Reading the interface of a minibinder against an AbrB/MazE/SpoVT family protein

A tyrosine on one of the target's strands is the most distinctive residue of this site. Its ring offers a broad surface for nonpolar side chains, and its hydroxyl offers a hydrogen bond. The target is an AbrB/MazE/SpoVT family DNA-binding domain-containing protein from Nitrosopumilales, possibly a single domain of it, and the binder is a 93-residue minibinder. Every complex described here is a model, and every binding outcome is a prediction drawn from such models, with nothing measured.

Target sequence: MPRLQCISRTKKEIYGIQRHDSYNITIPYTVATELKLKDAAILYGTASEKTRIIRLHAKASKDSVPVKIRLRLTKTYRNQKYYSAKITVPIKFIKLLSLSNESLDIFCHKDSIMIKPEKH

Starting binder sequence: EFALLRFLLSDESNIPALFDFIDDLIDEYADDDFDEEDEEVFESPEEIERYFNDLVDRLFRRYERRGGGSREEFIRRVRDRLTDFAERVLARQ

The two are predicted to dock like this:
Amino acid sequence: MPRLQCISRTKKEIYGIQRHDSYNITIPYTVATELKLKDAAILYGTASEKTRIIRLHAKASKDSVPVKIRLRLTKTYRNQKYYSAKITVPIKFIKLLSLSNESLDIFCHKDSIMIKPEKH
Amino acid sequence: EFALLRFLLSDESNIPALFDFIDDLIDEYADDDFDEEDEEVFESPEEIERYFNDLVDRLFRRYERRGGGSREEFIRRVRDRLTDFAERVLARQ
């Protein structure tokens, strides 16, 4: 089950030590394959506070945020190639939805990717 | 150590989902200075099993360095995650 991965980095700034967090997820290969995602592809994210769902769309809209897909070939089984598809989640979505280091349900719906916290 | 892995590998249709599980496991335990690995190439399920066992050992070293518990405790955590994964795979039919 995919998880929201928080990467914490400490930077020394002019005003002292500051902590910077970034949040990553790995898109399941099965979802990435269904959408035929390519390295460096741009999807356009929106977030719904009411449902706590992030959607990544193929087309931009007024309130969407661009999200870059990072593909890396990680495994080959016989002649089948498998890629890791990663994204960095926009911080505004993390704050808006109050997301934490939690398990996520990630799936393809039509031409978009749905990302939501897994039920407890 | 991981009898469920052998069971899952007996059906090669499980391999794509298993690779996603492995990526999730790496993401959970290898956050700090764990180097991203070069591409792994497998010709058989046995090579995947060997890789998984080696990966678990490498992930344990990071778990231990971060103040985690014993190797046996870590193996138990991984086995629990693998059990949950296997249950989901079997429910798909």

That tyrosine is the target's Y77, and the starting binder surrounds it with E12, I15, F19, F42 and I48. The binder's second helix runs on past the target's Y82, K75 and Y29 toward its N-terminus, while a short binder strand pairs with the target's backbone from T74 to R78. All edits are to the binder, and each trial is made from, and compared with, the best design so far.

Trial 1 makes D24E and E40V. In the second helix, D24 rests against the target's M1 and hydrogen bonds to its backbone. In the strand, E40 forms backbone hydrogen bonds with the target's T74 and T76. The pair is expected to enhance affinity, and both edits are carried forward. E24 keeps the M1 contacts and also reaches the target's P2, V40 preserves the strand pairing, and the binder's Y51 now meets the target's K75. Valine's branched side chain favors strands and glutamate suits helices better than aspartate, so either edit could be responsible.

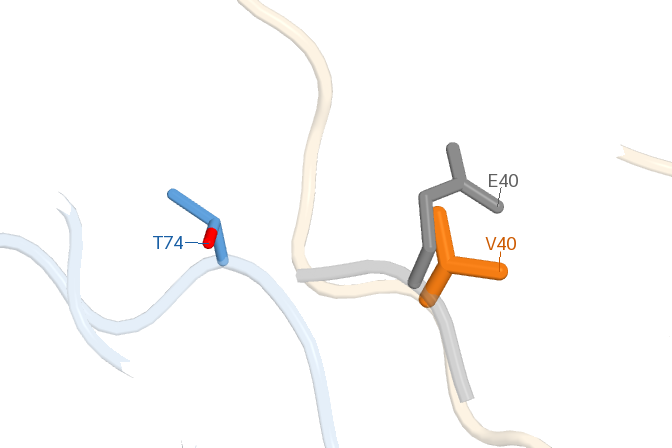
E40V near the target's T74, with the old side chain in gray, the new one in orange and target residues in blue. Here and below, any dashes link polar atoms that lie close in one sampled model; a bond that most other predictions lack is treated as absent in the text.

Trial 2 makes D23E and E28K in the second helix. D23 forms a salt bridge with the target's K75 and a hydrogen bond with its Y82, and E28 lies against the target's R3. Predicted affinity hardly moves, and the edits are set aside. E23 retains the salt bridge, leans on Y82 and hydrogen bonds to the target's S84, while K28 only grazes its Q5. Either acid seems able to serve K75, and the R3 contact looks dispensable.

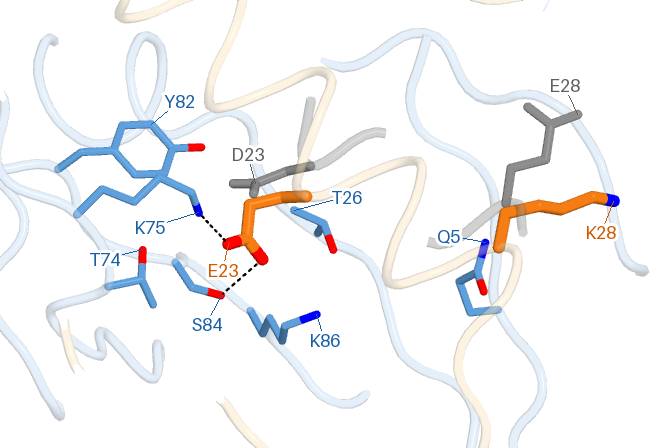
D23E and E28K, with target residues including Q5, K75, Y82 and S84.

Trial 3 makes E37Q, E39D and S44D in the loops flanking the strand. The backbone of E37 hydrogen bonds to the target's R72. E39 touches the target's L73 and T74 and hydrogen bonds to T76, while S44 only brushes Y77 and R78. No real change in affinity is expected, so the best design so far stands. Q37 loses its hydrogen bond, but the binder's D38 gains a salt bridge to R72. D39 keeps the bond to T76 and adds backbone pairing with T74, and D44 stays peripheral. These flexible loops appear to trade one polar contact for another.

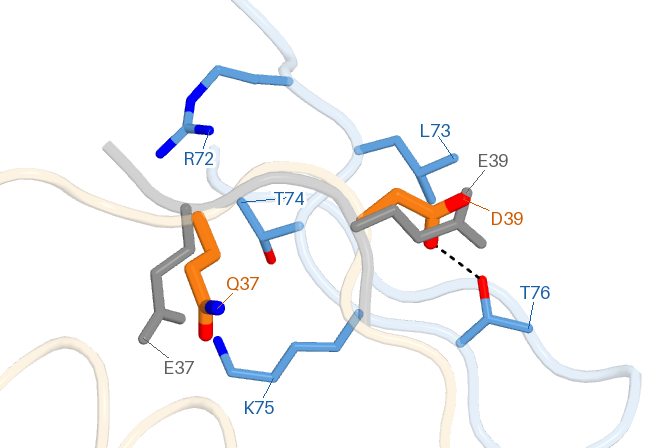
E39D and E37Q beside the target's R72 through T76.

Trial 4 makes D20R and S44D. In the second helix, D20 nestles against the target's P28, Y29 and Y82, hydrogen bonding to the backbone of Y29 and T30 and to the side chains of T30 and Y82. S44 is at the margin. This combination is expected to reduce affinity greatly and is dropped. R20 makes only glancing contact with Y29 and T30, D44 remains marginal, and the binder's E24 and D27 stop resting against the target's P2 and Q5. S44D was part of a neutral set in trial 3, so suspicion falls on D20R. A short carboxylate can accept hydrogen bonds from backbone amides, which a long, positive arginine side chain cannot do.

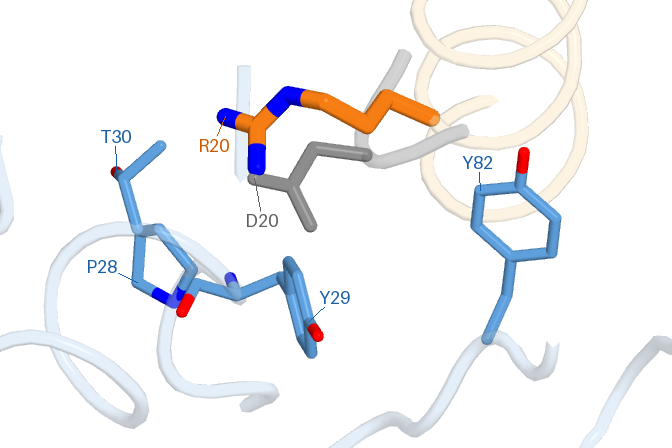
D20R with the target's P28, Y29, T30 and Y82.

Trial 5 makes F19I alone. The ring of F19, in the second helix, lies against the target's K75, Y77 and Y82. Affinity is expected to fall, and phenylalanine stays. I19 touches K75 and Y82 but no longer Y77. The binder's D20 also loses its contacts with Y82, although P16 gains contact with Y82 and D23 with T74. Isoleucine is hydrophobic, but probably too short to span all the surfaces that the ring covers.

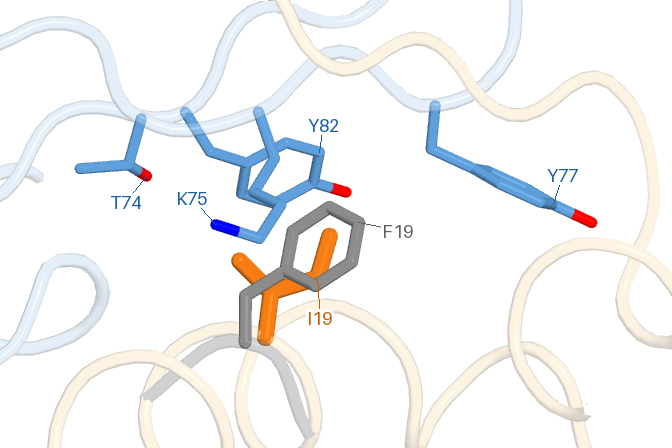
F19I among the target's T74, K75, Y77 and Y82.

Trial 6 makes F19D and D38A. F19 bridges the target's K75, Y77 and Y82, whereas D38, in a loop, scarcely reaches its T74. The prediction is a large reduction in affinity, and neither edit is kept. The binder can no longer be placed reliably on the target, so there are no new contacts to read. F19D is the likelier cause, since it puts a small charged group where even isoleucine falls short, but it is not tested alone.

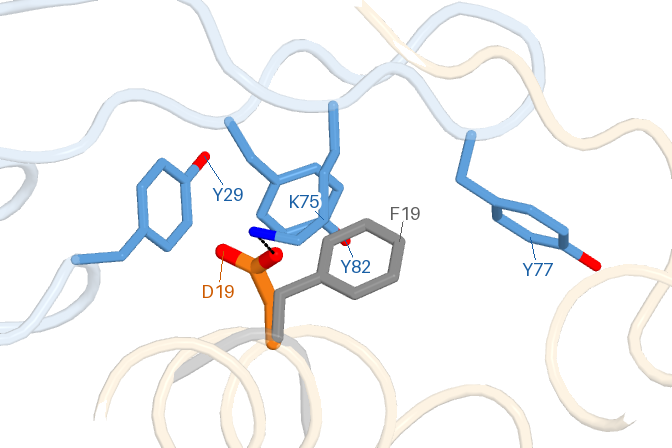
F19D with the target's Y29, K75, Y77 and Y82.

Trial 7 makes E12M, E24T and F42H. E12, in the second helix, touches and hydrogen bonds to the target's Y77 and forms a salt bridge with its R78. E24 contacts the target's M1 and P2. F42, in the strand, lies against K75 and Y77 while its backbone pairs with T76 and R78. Together the edits are expected to reduce affinity sharply, and they are discarded. Again the model finds no dependable arrangement for the complex. Losing an acid and making a ring more polar, both beside Y77, could explain this, though the blame cannot be divided among the edits.

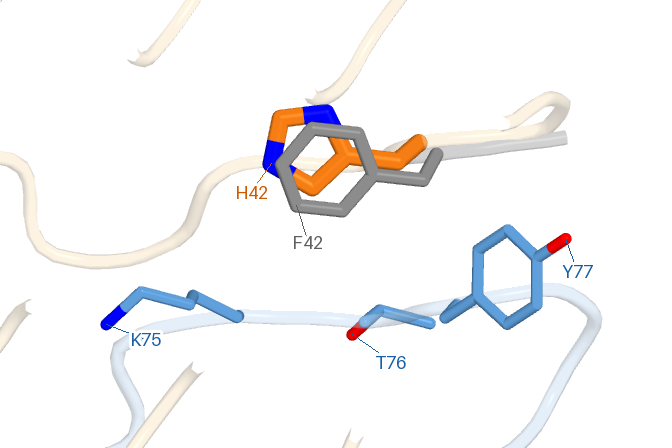
F42H beside the target's K75, T76 and Y77.

Trial 8 makes E28V and S44N. E28 rests on the target's R3, and S44 sits at the fringe of its Y77 and R78. Expected affinity is about the same, so nothing is carried forward. V28 only skims the target's M1 and R3, and N44 is as peripheral as serine. As in trial 2, the glutamate at position 28 seems to contribute little.

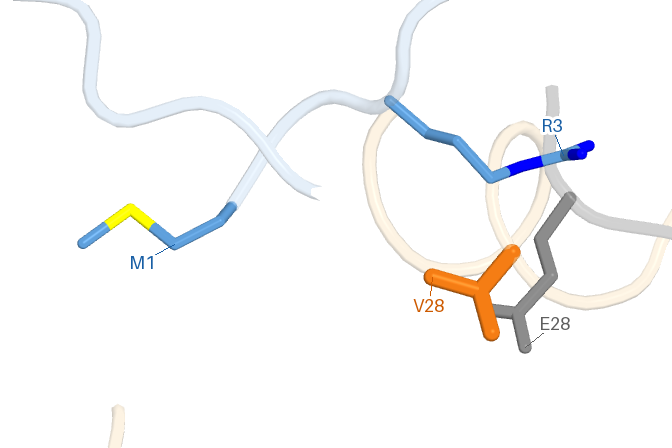
E28V near the target's M1 and R3.

Trial 9 makes E12W and V40F. E12 has polar bonds to the target's Y77 and R78, and V40 pairs through its backbone with T74 and T76. These edits are expected to reduce affinity and are left behind. W12 still touches Y77 but has neither the hydrogen bond nor the salt bridge. F40 maintains the pairing, yet the binder's E39 loses contact with T74 and its E43 loses a backbone hydrogen bond to R78. The missing acid and the added bulk on the strand are both plausible causes.

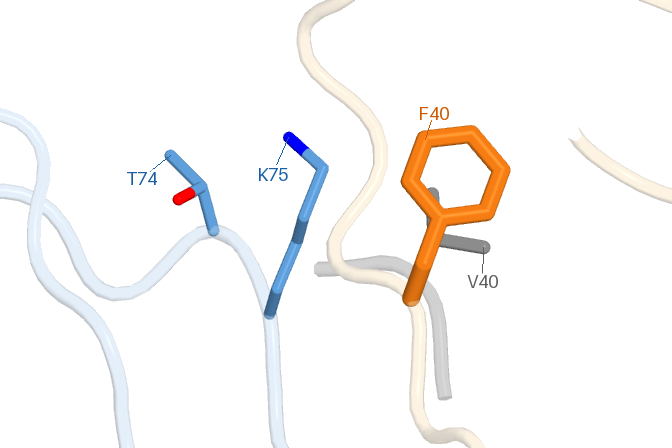
V40F with the target's T74 and K75.

Trial 10 makes I22W alone. I22, in the second helix, has only faint contact with the target's K75. Lower affinity is predicted, and isoleucine is retained. W22 does settle against K75, but the binder's F19 loses contact with Y77. The large indole may disturb its neighbors, gaining a new contact at the cost of a more valuable one.

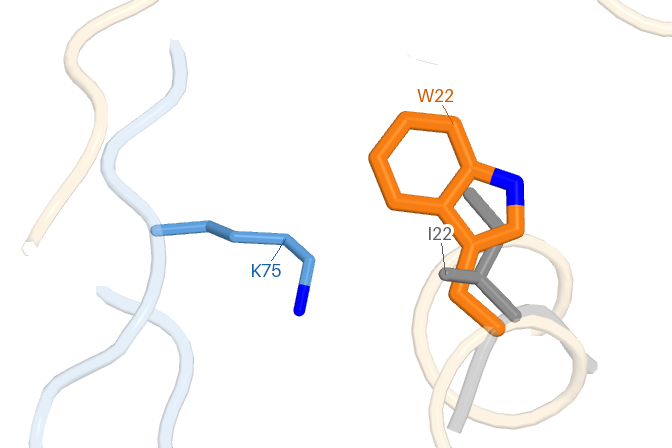
I22W next to the target's K75.

Trial 11 combines I22W with E39M. I22 is just within reach of the target's K75, and E39 touches its L73 and T74 and hydrogen bonds to T76. This pair is also expected to reduce affinity and is not adopted. M39 lies along L73, T74 and T76 without the hydrogen bond, and W22 meets K75. The binder's F19 again parts from Y77, and its Y51 from K75. Tryptophan alone could account for the decline, and methionine does not rescue it.

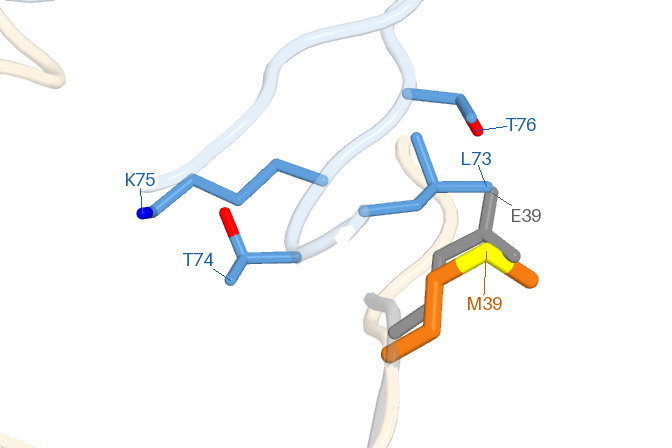
E39M alongside the target's L73, T74, K75 and T76.

Trial 12 makes E39F, E43R and R81K. E39 contacts the target's L73, T74 and T76, the backbone of loop residue E43 hydrogen bonds to its R78, and R81, in the fourth helix, grazes its M1. Predicted affinity holds level, and the best design so far is unchanged. F39 keeps contact with L73 and T74, but the hydrogen bonds from positions 39 and 43 disappear, and K81 has no lasting target contact. The binder's P16 gains contact with Y82 while D20 lets go of it. These polar contacts appear expendable, at least in this combination.

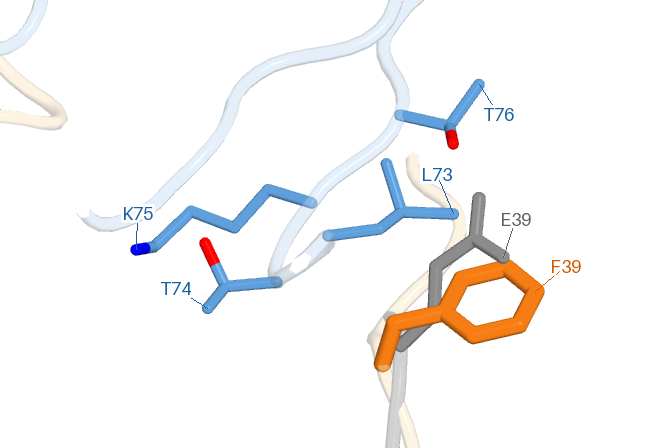
E39F with the target's L73 through T76.

Trial 13 makes D20S alone. D20 touches the target's P28 and hydrogen bonds with its Y29, T30 and Y82. The edit is expected to reduce affinity, so aspartate remains. S20 is only loosely in touch with P28 and Y29, and the binder's D23 loses its hydrogen bond to Y82. Serine seemingly lacks the reach and charge to stand in for a carboxylate. Since D20 gave up Y82 without evident cost in trial 12, its bonds to Y29 and T30 probably matter most.

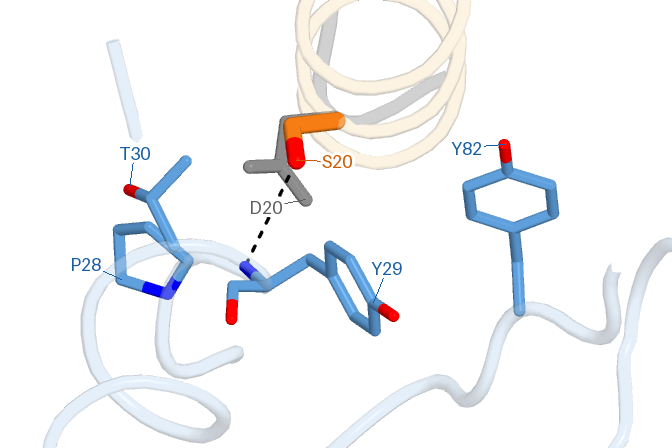
D20S facing the target's P28, Y29, T30 and Y82.

Trial 14 makes A17Y alone. A17, about a helical turn from D20, falls almost short of the target's T30. An enhancement in affinity is expected, and the edit joins the best design so far. Y17 lies against T30, likely covering surface that alanine leaves open. Unlike W22, this ring adds contact without displacing any other.

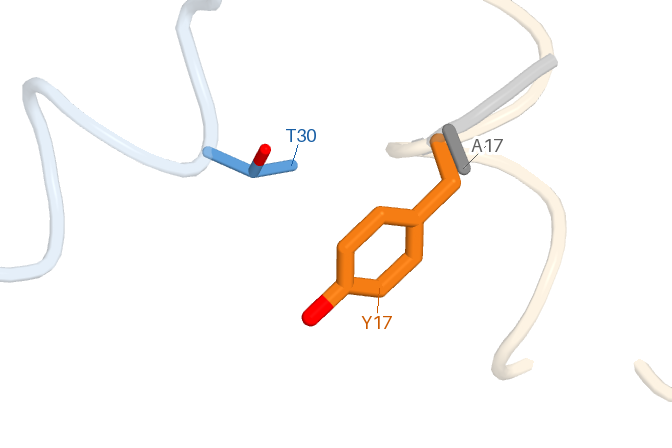
A17Y beside the target's T30.

Trial 15 makes E24A, S44T and Y63W. E24 touches the target's M1 and P2 and hydrogen bonds to the M1 backbone. S44 is peripheral, and Y63, in the third helix, has no persistent target contact. The set is expected to enhance affinity, and all three edits are carried forward. A24 keeps touching M1 and P2 without the hydrogen bond, T44 stays marginal, W63 remains off the interface, and the binder's Y51 leaves K75. The contacts do not explain the gain. Alanine may stabilize the helix, or tryptophan the fold, but no edit is isolated.

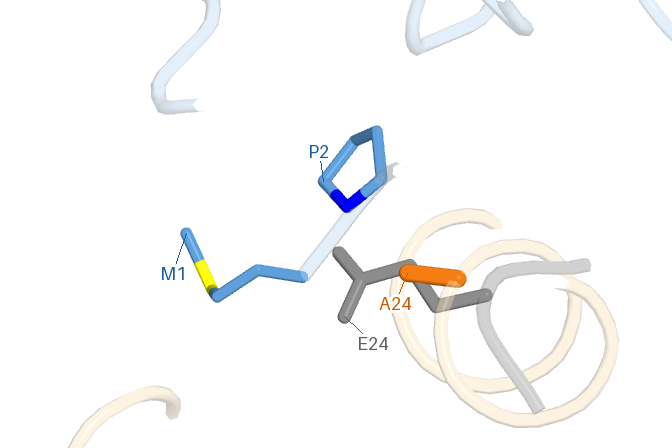
E24A near the target's M1 and P2.

Trial 16 makes E72R and R92A in the binder's fourth helix, where neither residue has lasting contact with the target. Affinity is expected to stay much as it is, and the edits are not kept. The new side chains also remain clear of the target, although the binder's Y51 regains contact with K75. That contact comes and goes without tracking the outcomes, which suggests it is minor.

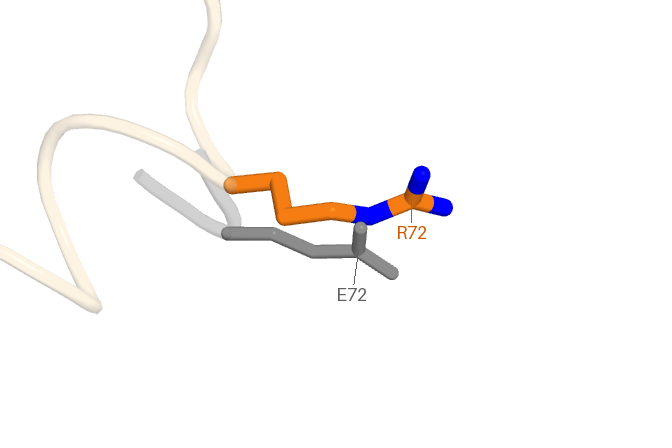
E72R, with no target residue close enough to be drawn.

The best design overall comes from trial 15 and differs from the start by A17Y, D24A, E40V, S44T and Y63W. Its predicted affinity is far higher than that of the starting binder, and its interface is modeled with confidence. In that model the fourth helix also takes part, with salt bridges from the binder's R81 and R88 to the target's E118 and D105, respectively.

Final binder sequence: EFALLRFLLSDESNIPYLFDFIDALIDEYADDDFDEEDEVVFETPEEIERYFNDLVDRLFRRWERRGGGSREEFIRRVRDRLTDFAERVLARQ

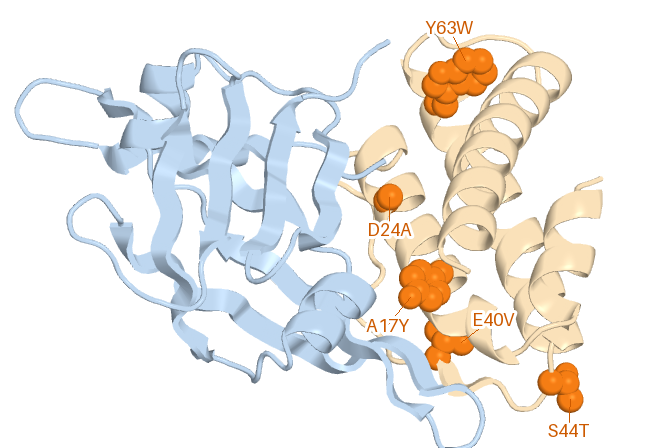
The whole final complex, with the target in pale blue, the binder in pale orange and side chains that differ from the start as orange spheres.

For this target, the predictions favor a phenylalanine at binder position 19 that spans the target's K75, Y77 and Y82, and an aspartate at 20 to hydrogen bond with its Y29 and T30. They favor a tyrosine at 17 against T30 and accept either acid at 23 opposite K75. With less certainty, because these edits came in groups, they support keeping E12 and F42 around Y77, valine at 40 in the paired strand, and alanine at 24 beside M1 and P2. Binder positions 28, 39 and 44 appear tolerant of varied side chains. The changes to avoid are shrinking or charging position 19, removing the carboxylate at 20, and placing a bulky tryptophan at 22, where it costs F19 its modeled contact with Y77.